# Fitting a nanobody to the exposed loops of a VOC domain protein

The target, a bacterial VOC domain-containing protein, presents a site made mostly of loops, where greasy side chains lie among charges and backbone groups. A binder must cover the nonpolar surface without stranding the polar groups beside it. None of these designs has been made or assayed; structures and binding effects alike are computed.

Target: MSLIIFSQVALTCQDQAATERFYTKNFGFKRARVALLPDGSQIVFIKMGDSAFYFELFQAQEESPIPAAVKDGYSFPSVRHLAFKVDNVDAKLAEMGEDAKITLGPVNFDDYIPGWRTVWLADPDGRIVEISQGFTDQENPPPLNKQ

Starting nanobody: EVQLVESGGGLVQAGDSLRLSCTASGRDLDFAAMAWFRQAPGKEREFVSVILLGLRMGDYADSVRGRFSISADSAKNTVYLQMNSLKPEDTAVYYCAVIEEGKGGVVRNPEGYDHWGQGTQVTVSS

Co-folded model of the target and the binder:
Amino acid sequence: MSLIIFSQVALTCQDQAATERFYTKNFGFKRARVALLPDGSQIVFIKMGDSAFYFELFQAQEESPIPAAVKDGYSFPSVRHLAFKVDNVDAKLAEMGEDAKITLGPVNFDDYIPGWRTVWLADPDGRIVEISQGFTDQENPPPLNKQ
Amino acid sequence: EVQLVESGGGLVQAGDSLRLSCTASGRDLDFAAMAWFRQAPGKEREFVSVILLGLRMGDYADSVRGRFSISADSAKNTVYLQMNSLKPEDTAVYYCAVIEEGKGGVVRNPEGYDHWGQGTQVTVSS
């Protein structure tokens, strides 16, 4: 069986440096590679800690054709949000300071998972980033309901 | 221009149930959250419950968790609060509130809410 790991998400950025600073400062990413292209542009790879996960940062060549996301993300088919698990949401928000641009929450979901707490933030390009604590798997997930 | 109208309040006995409704009307009825707050005489307005409309998930104050249930009907722009096992300490004016879409906010704080209803009285006798 071949090894499969979740390796990277590519982000198109208005400002690659601003995006790199945001994720490096707040989420433990570090610059891992800069691919210089023949036209003088670049693709920036930032790696999360000692994991095998990267963001690939591309420079935007045009403005977004859709409105900025709000709340916890778009309600139409898309990537709704990306999420980071933390030990303590409130401590992480305090650590981020002015970088924490809250779009929804914080909210407790104790009725679903005791101790589950979540907040959604905007990154420099308005992408929705969740930070949460206390998520756990169900031991025996039920079948999906019919709609 | 958003107007919120609560209904369903009344006088009940301890252990009884009530169902509150709040209907929004006006323009631009896209909300991030709809919530219930309550205010007893001589006390500050306190958080009761919120539903996050994008997620369709709810949050509750500890004092009501397990007894109250929030739900929404987006087609009717209505939020409901099912209140079970009512206690005399649940006596209060219950207010509906909303956060507009596109605005950030701390959903448990009254200051995060953009529009408020006039309230409906719930009285629970022992």

Residues are numbered sequentially along each chain, not by an antibody scheme. Initially, the binder's CDR2 loop covers the target's Leu104, Val107, Phe109 and Trp120, while CDR3 lies against target Val70, Lys71 and Gly105 to Val107. Each candidate carries one binder mutation and is compared with the working design, the best so far.

## 1. Asp59 to Gln

Once Asp59 in CDR2 becomes Gln, the predicted interaction is severely undermined. Aspartate rests against target Val107 and Asn108 and hydrogen-bonds to the Asn108 backbone. The longer, neutral glutamine yields no reliable pose, suggesting that length, charge or both matter.

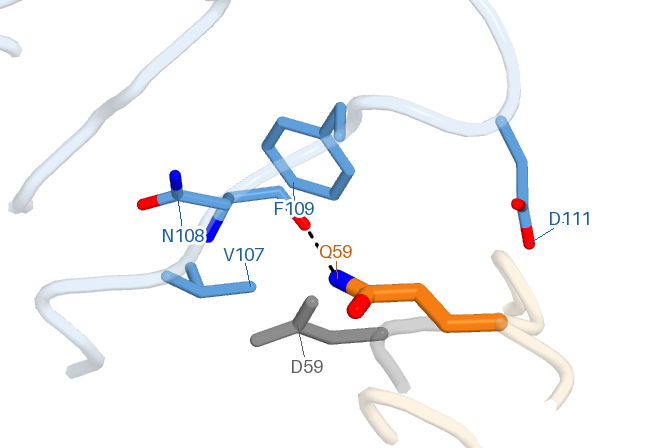
Asp59 to Gln near target Val107, Asn108 and Asp111, with the old side chain gray, the new one orange and target residues blue. Throughout, dashed lines are the polar contacts of just the one model drawn; only those that persist from model to model count as bonds in the text.

## 2. Met57 to Gly

Here Met57 to Gly, in CDR2, raises predicted binding greatly. Methionine lies against target Phe109, Tyr112 and Trp116, whereas glycine only grazes the target, and the pose shifts.

Binder Gly58 now pairs its backbone with target Asn108, and Asp59 exchanges its bond there for a salt bridge to target Arg117. Binder Leu55 leaves target Asp72 and takes over Phe109 from Leu52. Removing the side chain probably lets the loop settle better, and the mutation enters the working design.

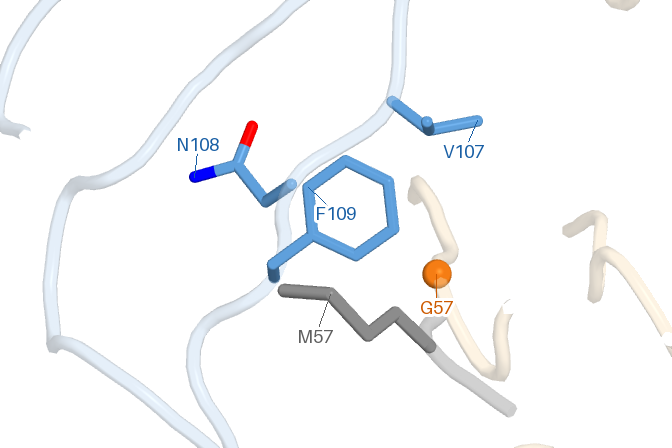
Met57 to Gly near target Val107, Asn108 and Phe109, with the old binder laid onto the new pose.

## 3. Val107 to Tyr

For the Val107 to Tyr variant, in CDR3, predicted binding shrinks. Tyrosine keeps the backbone bond to target Gly105 and adds contact with target Leu104 and Val107. However, binder Leu52 loses Leu104, Leu55 loses target Trp120, and Glu101 loses a backbone hydrogen bond with target Lys71. The ring seems to displace its neighbours, so valine stays.

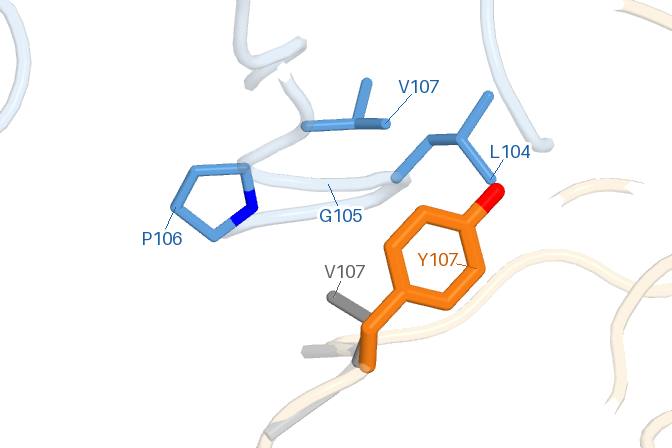
Binder Val107 to Tyr beside target Leu104 to Val107.

## 4. Gly58 to Leu

Gly58 to Leu, in CDR2, leaves predicted binding about level. The backbone bond to target Asn108 survives and binder Asp59 gains contact with target Val107, but the leucine side chain finds no partner. It is not adopted.

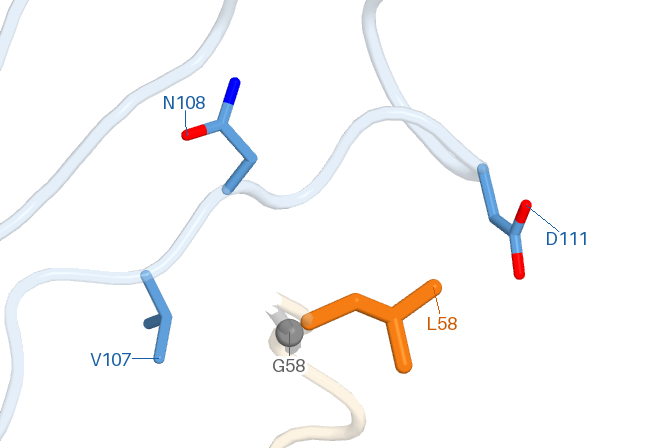
Gly58 to Leu near target Val107, Asn108 and Asp111.

## 5. Lys103 to Arg

What Lys103 to Arg does to predicted binding is leave it much as it is. This CDR3 lysine only brushes target Val70 and Lys71, and arginine only Lys71. Neither cation engages the site, and lysine remains.

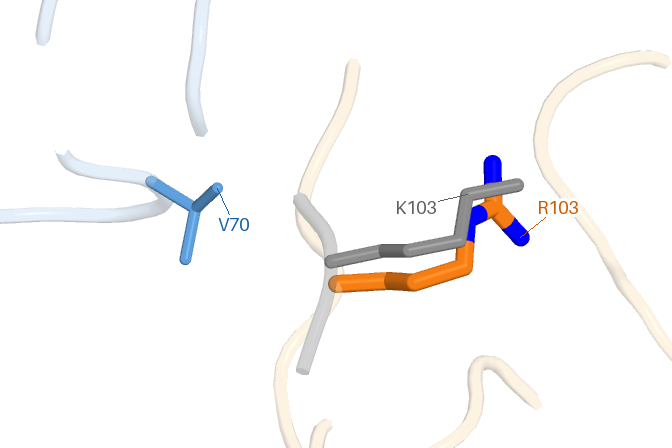
Lys103 to Arg near target Val70.

## 6. Gly58 to Arg

Once Gly58 becomes Arg, the modelled interaction is strengthened. The backbone still bonds to target Asn108, and the long cationic side chain forms a salt bridge with target Asp111. Binder Asp59 gains contact with target Val107, while Glu101 loses its backbone bond with Lys71. Leucine offers no charge pairing, so the bridge may contribute. Arg58 joins the working design.

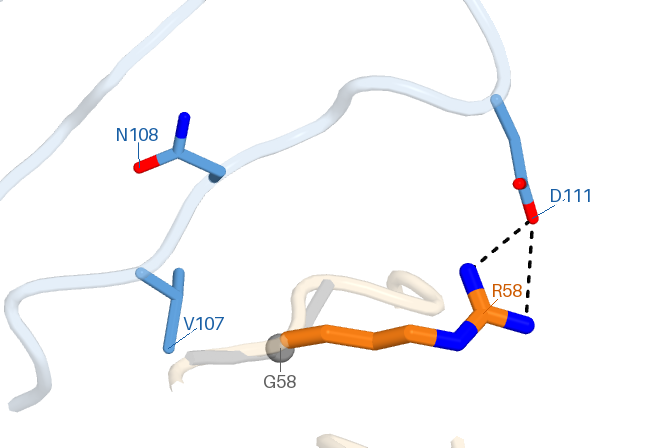
Gly58 to Arg near target Val107, Asn108 and Asp111.

## 7. Leu55 to Met

Here Leu55 to Met, in CDR2, keeps predicted binding steady. Both residues lie against target Phe109 and Trp120, whose rings suit a nonpolar partner. Methionine adds contact with target Asp72 and a backbone hydrogen bond to Tyr112 without clear benefit, so leucine is retained.

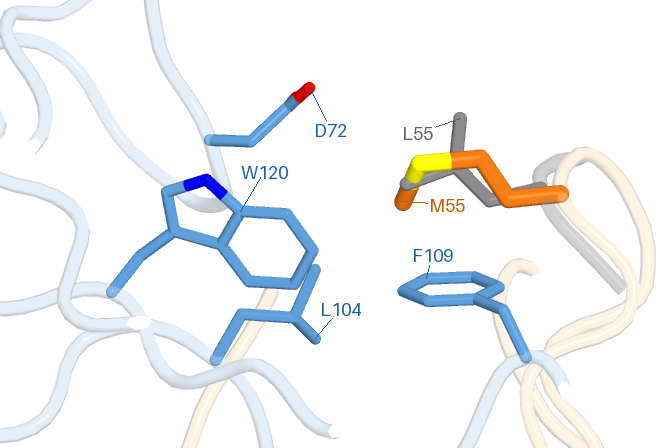
Leu55 to Met among target Asp72, Leu104, Phe109 and Trp120.

## 8. Gly57 to Arg

For the Gly57 to Arg variant, predicted binding falls steeply. Glycine skims target Val107 to Phe109, and arginine gives no dependable pose. There is probably no room for it where the backbones approach each other.

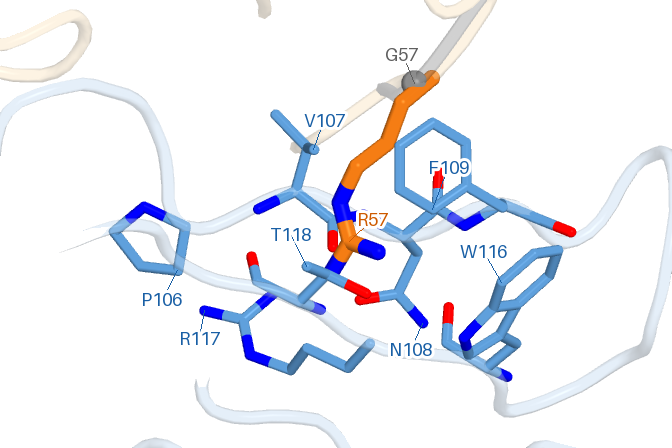
Gly57 to Arg, laid onto the earlier pose, near target Pro106 to Phe109 and Trp116 to Thr118.

## 9. Leu52 to Gln

Leu52 to Gln, in CDR2, badly impairs predicted binding. Glutamine still contacts target Leu104 and Val107, but placing an amide against hydrocarbon probably sheds water without compensation. Binder Leu55 also loses target Trp120, and the backbone bond between binder Gly105 and target Gly105 breaks. Leucine stays.

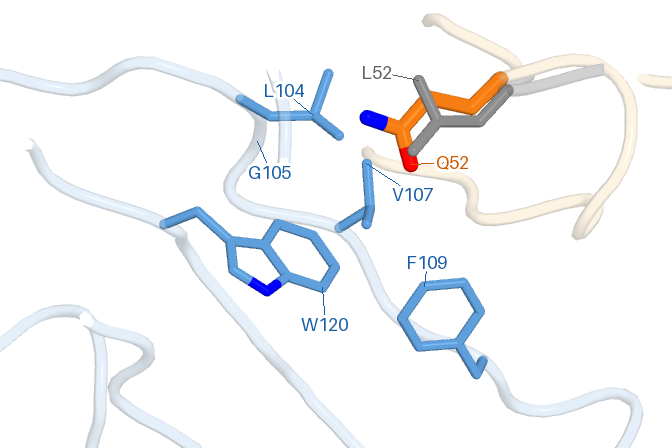
Leu52 to Gln among target Leu104, Val107, Phe109 and Trp120.

## 10. Glu101 to Asp

Changing Glu101 in CDR3 to Asp leaves predicted binding as it is. Either acid forms a salt bridge with target Lys71, whose flexible chain can presumably accommodate the shorter partner. Glutamate is kept.

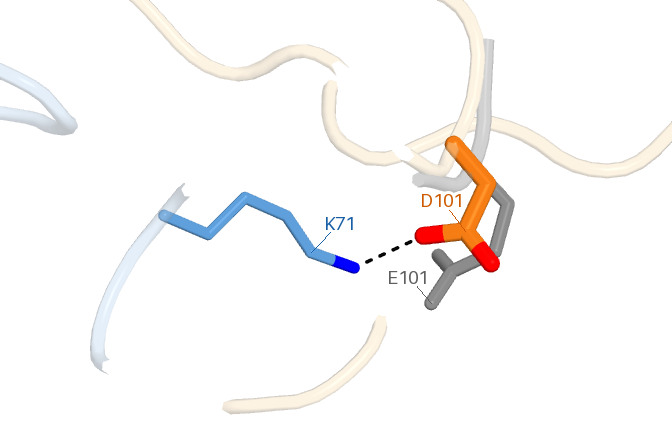
Glu101 to Asp beside target Lys71.

## 11. Arg56 to Asp

Once Arg56 in CDR2 becomes Asp, the predicted interaction is preserved. Arginine has only glancing contact with the target. Aspartate touches and hydrogen-bonds to target Tyr112 but approaches the like charge of Asp111. These effects may cancel, and arginine remains.

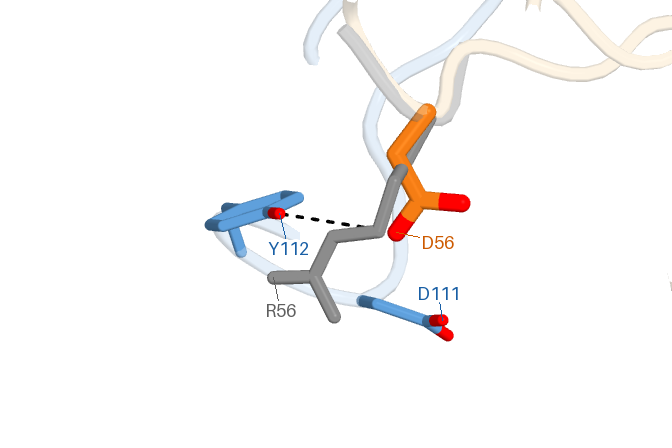
Arg56 to Asp near target Asp111 and Tyr112.

## 12. Val106 to Ile

Here Val106 to Ile, in CDR3, holds predicted binding steady. Both branched, nonpolar side chains rest on target Ile102. The extra carbon finds no new partner and is not carried forward.

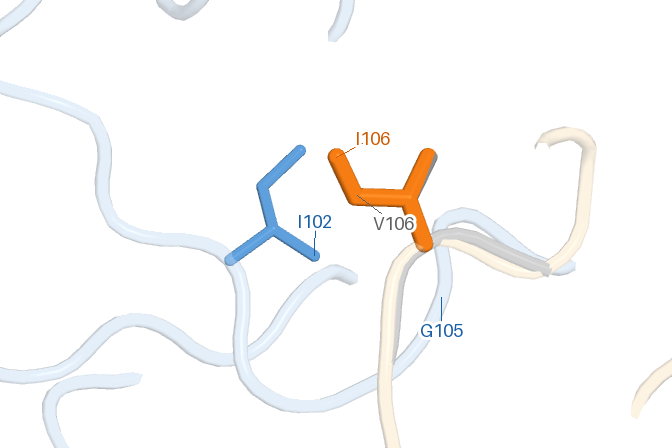
Val106 to Ile near target Ile102 and Gly105.

## 13. Arg58 to Asn

For the Arg58 to Asn variant, predicted binding persists. The backbone bond to target Asn108 remains, although the Asp111 bridge disappears, as does binder Asp59's contact with target Val107. The bridge therefore looks dispensable, and the contacts do not fully explain arginine's advantage over glycine. Arg58 stays.

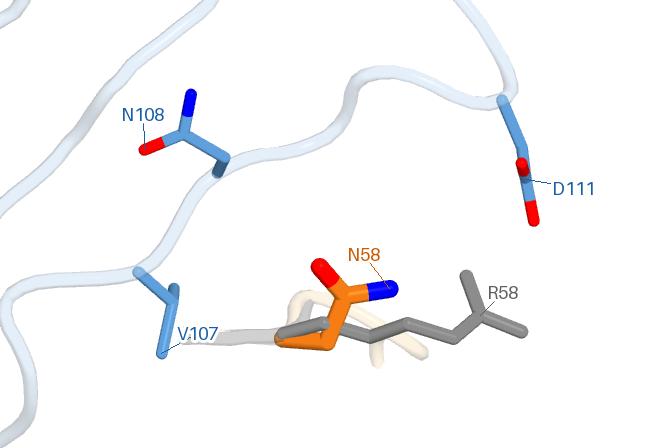
Arg58 to Asn near target Val107, Asn108 and Asp111.

## 14. Gly57 to Gln

Gly57 to Gln sharply impairs predicted binding. Glycine's close approach to target Val107 to Phe109 gives way to no trustworthy pose. Nonpolar, charged and neutral polar side chains all fare far worse than glycine, which points to size or backbone flexibility.

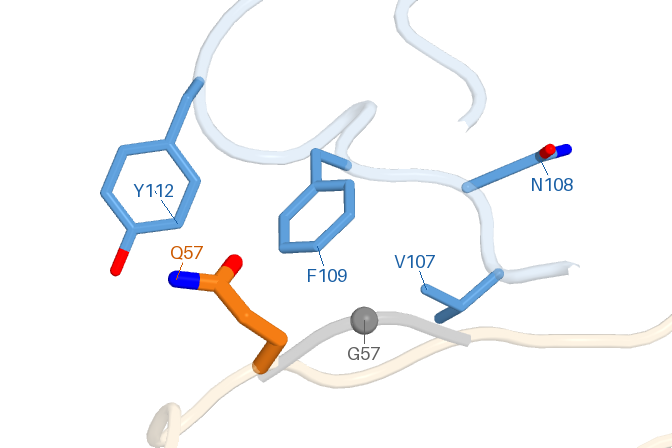
Gly57 to Gln near target Val107 to Phe109 and Tyr112.

## 15. Gly105 to Leu

What Gly105 to Leu, in CDR3, does to predicted binding is weaken it. Glycine pairs its backbone with target Thr103 and Gly105, whereas leucine holds only Thr103. Binder Val107 also loses its bond to target Gly105, and Leu55 trades target Trp120 for a backbone bond to Tyr112. The side chain appears to distort the pairing, so glycine is kept.

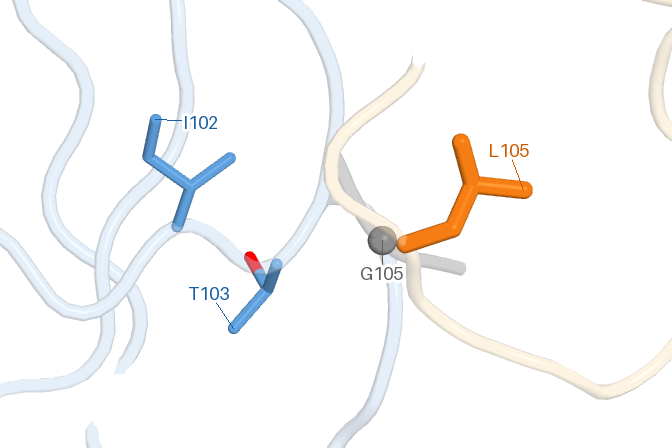
Binder Gly105 to Leu near target Ile102 and Thr103.

## 16. Asp59 to Tyr

Once Asp59 becomes Tyr, the predicted interaction is heavily undermined. Aspartate touches target Val107 and pairs with Arg117, while tyrosine yields no credible pose. Like glutamine in the starting design, it is larger and uncharged, so size and charge cannot be separated.

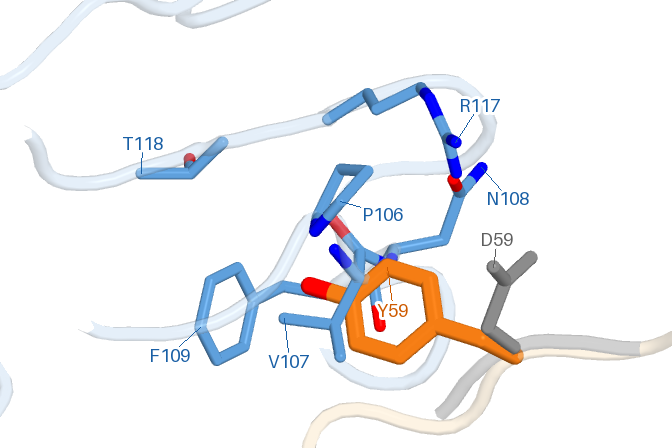
Asp59 to Tyr, laid onto the earlier pose, near target Pro106 to Phe109, Arg117 and Thr118.

## 17. Gly104 to Asn

Here Gly104 to Asn, in CDR3, raises predicted binding. Glycine scarcely meets the target. Asparagine lies against target Val70 and Thr103 and hydrogen-bonds to the Lys71 backbone, which apparently outweighs binder Leu55's loss of target Trp120. Asn104 enters the working design.

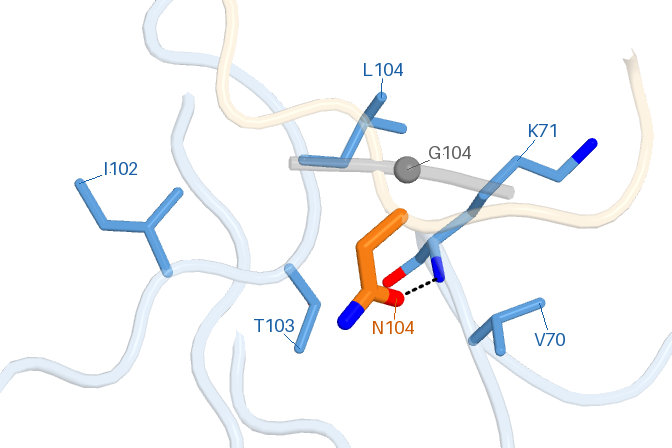
Gly104 to Asn among target Val70, Lys71 and Ile102 to Leu104.

## 18. Asn104 to Thr

For the Asn104 to Thr variant, predicted binding shrinks. Threonine keeps contact with target Thr103 but loses Val70 and the Lys71 hydrogen bond. Its shorter, branched side chain probably cannot span the gap, so asparagine stays.

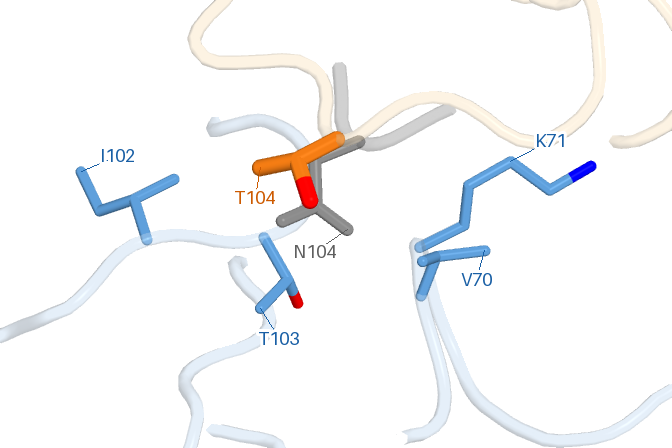
Asn104 to Thr near target Val70, Lys71, Ile102 and Thr103.

## What the target asks of a binder

The best design is candidate 17, which combines Met57 to Gly, Gly58 to Arg and Gly104 to Asn. It has a confidently modelled interface and is predicted to bind far better than the start.

Final nanobody: EVQLVESGGGLVQAGDSLRLSCTASGRDLDFAAMAWFRQAPGKEREFVSVILLGLRGRDYADSVRGRFSISADSAKNTVYLQMNSLKPEDTAVYYCAVIEEGKNGVVRNPEGYDHWGQGTQVTVSS

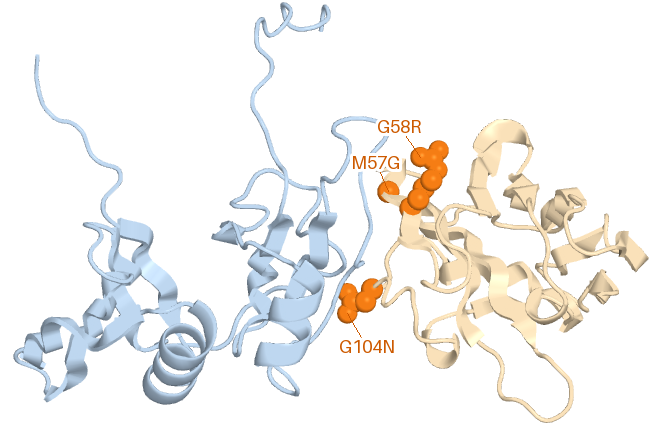
The final complex, with the target pale blue, the binder pale orange and side chains that differ from the start as orange spheres.

In CDR2, the predictions favor glycine at 57 and a backbone at 58 that pairs with target Asn108, with Arg or Asn as its side chain. They favor Asp59 opposite target Arg117, Leu52 against target Leu104 and Val107, and Leu or Met at 55 against target Phe109.

In CDR3, they favor Asn104 reaching the target's Lys71 backbone and Gly105 pairing with target Thr103 and Gly105. Either acid serves at 101 opposite Lys71, and Val or Ile at 106 on target Ile102. Binder positions 56 and 103 tolerate the changes tried.

The predictions argue against long side chains at binder position 57, larger neutral residues at 59, a polar amide at 52, threonine at 104 and bulk at 105 or 107. Added contacts alone do not ensure better predicted binding, especially when they cost neighbouring residues their fit.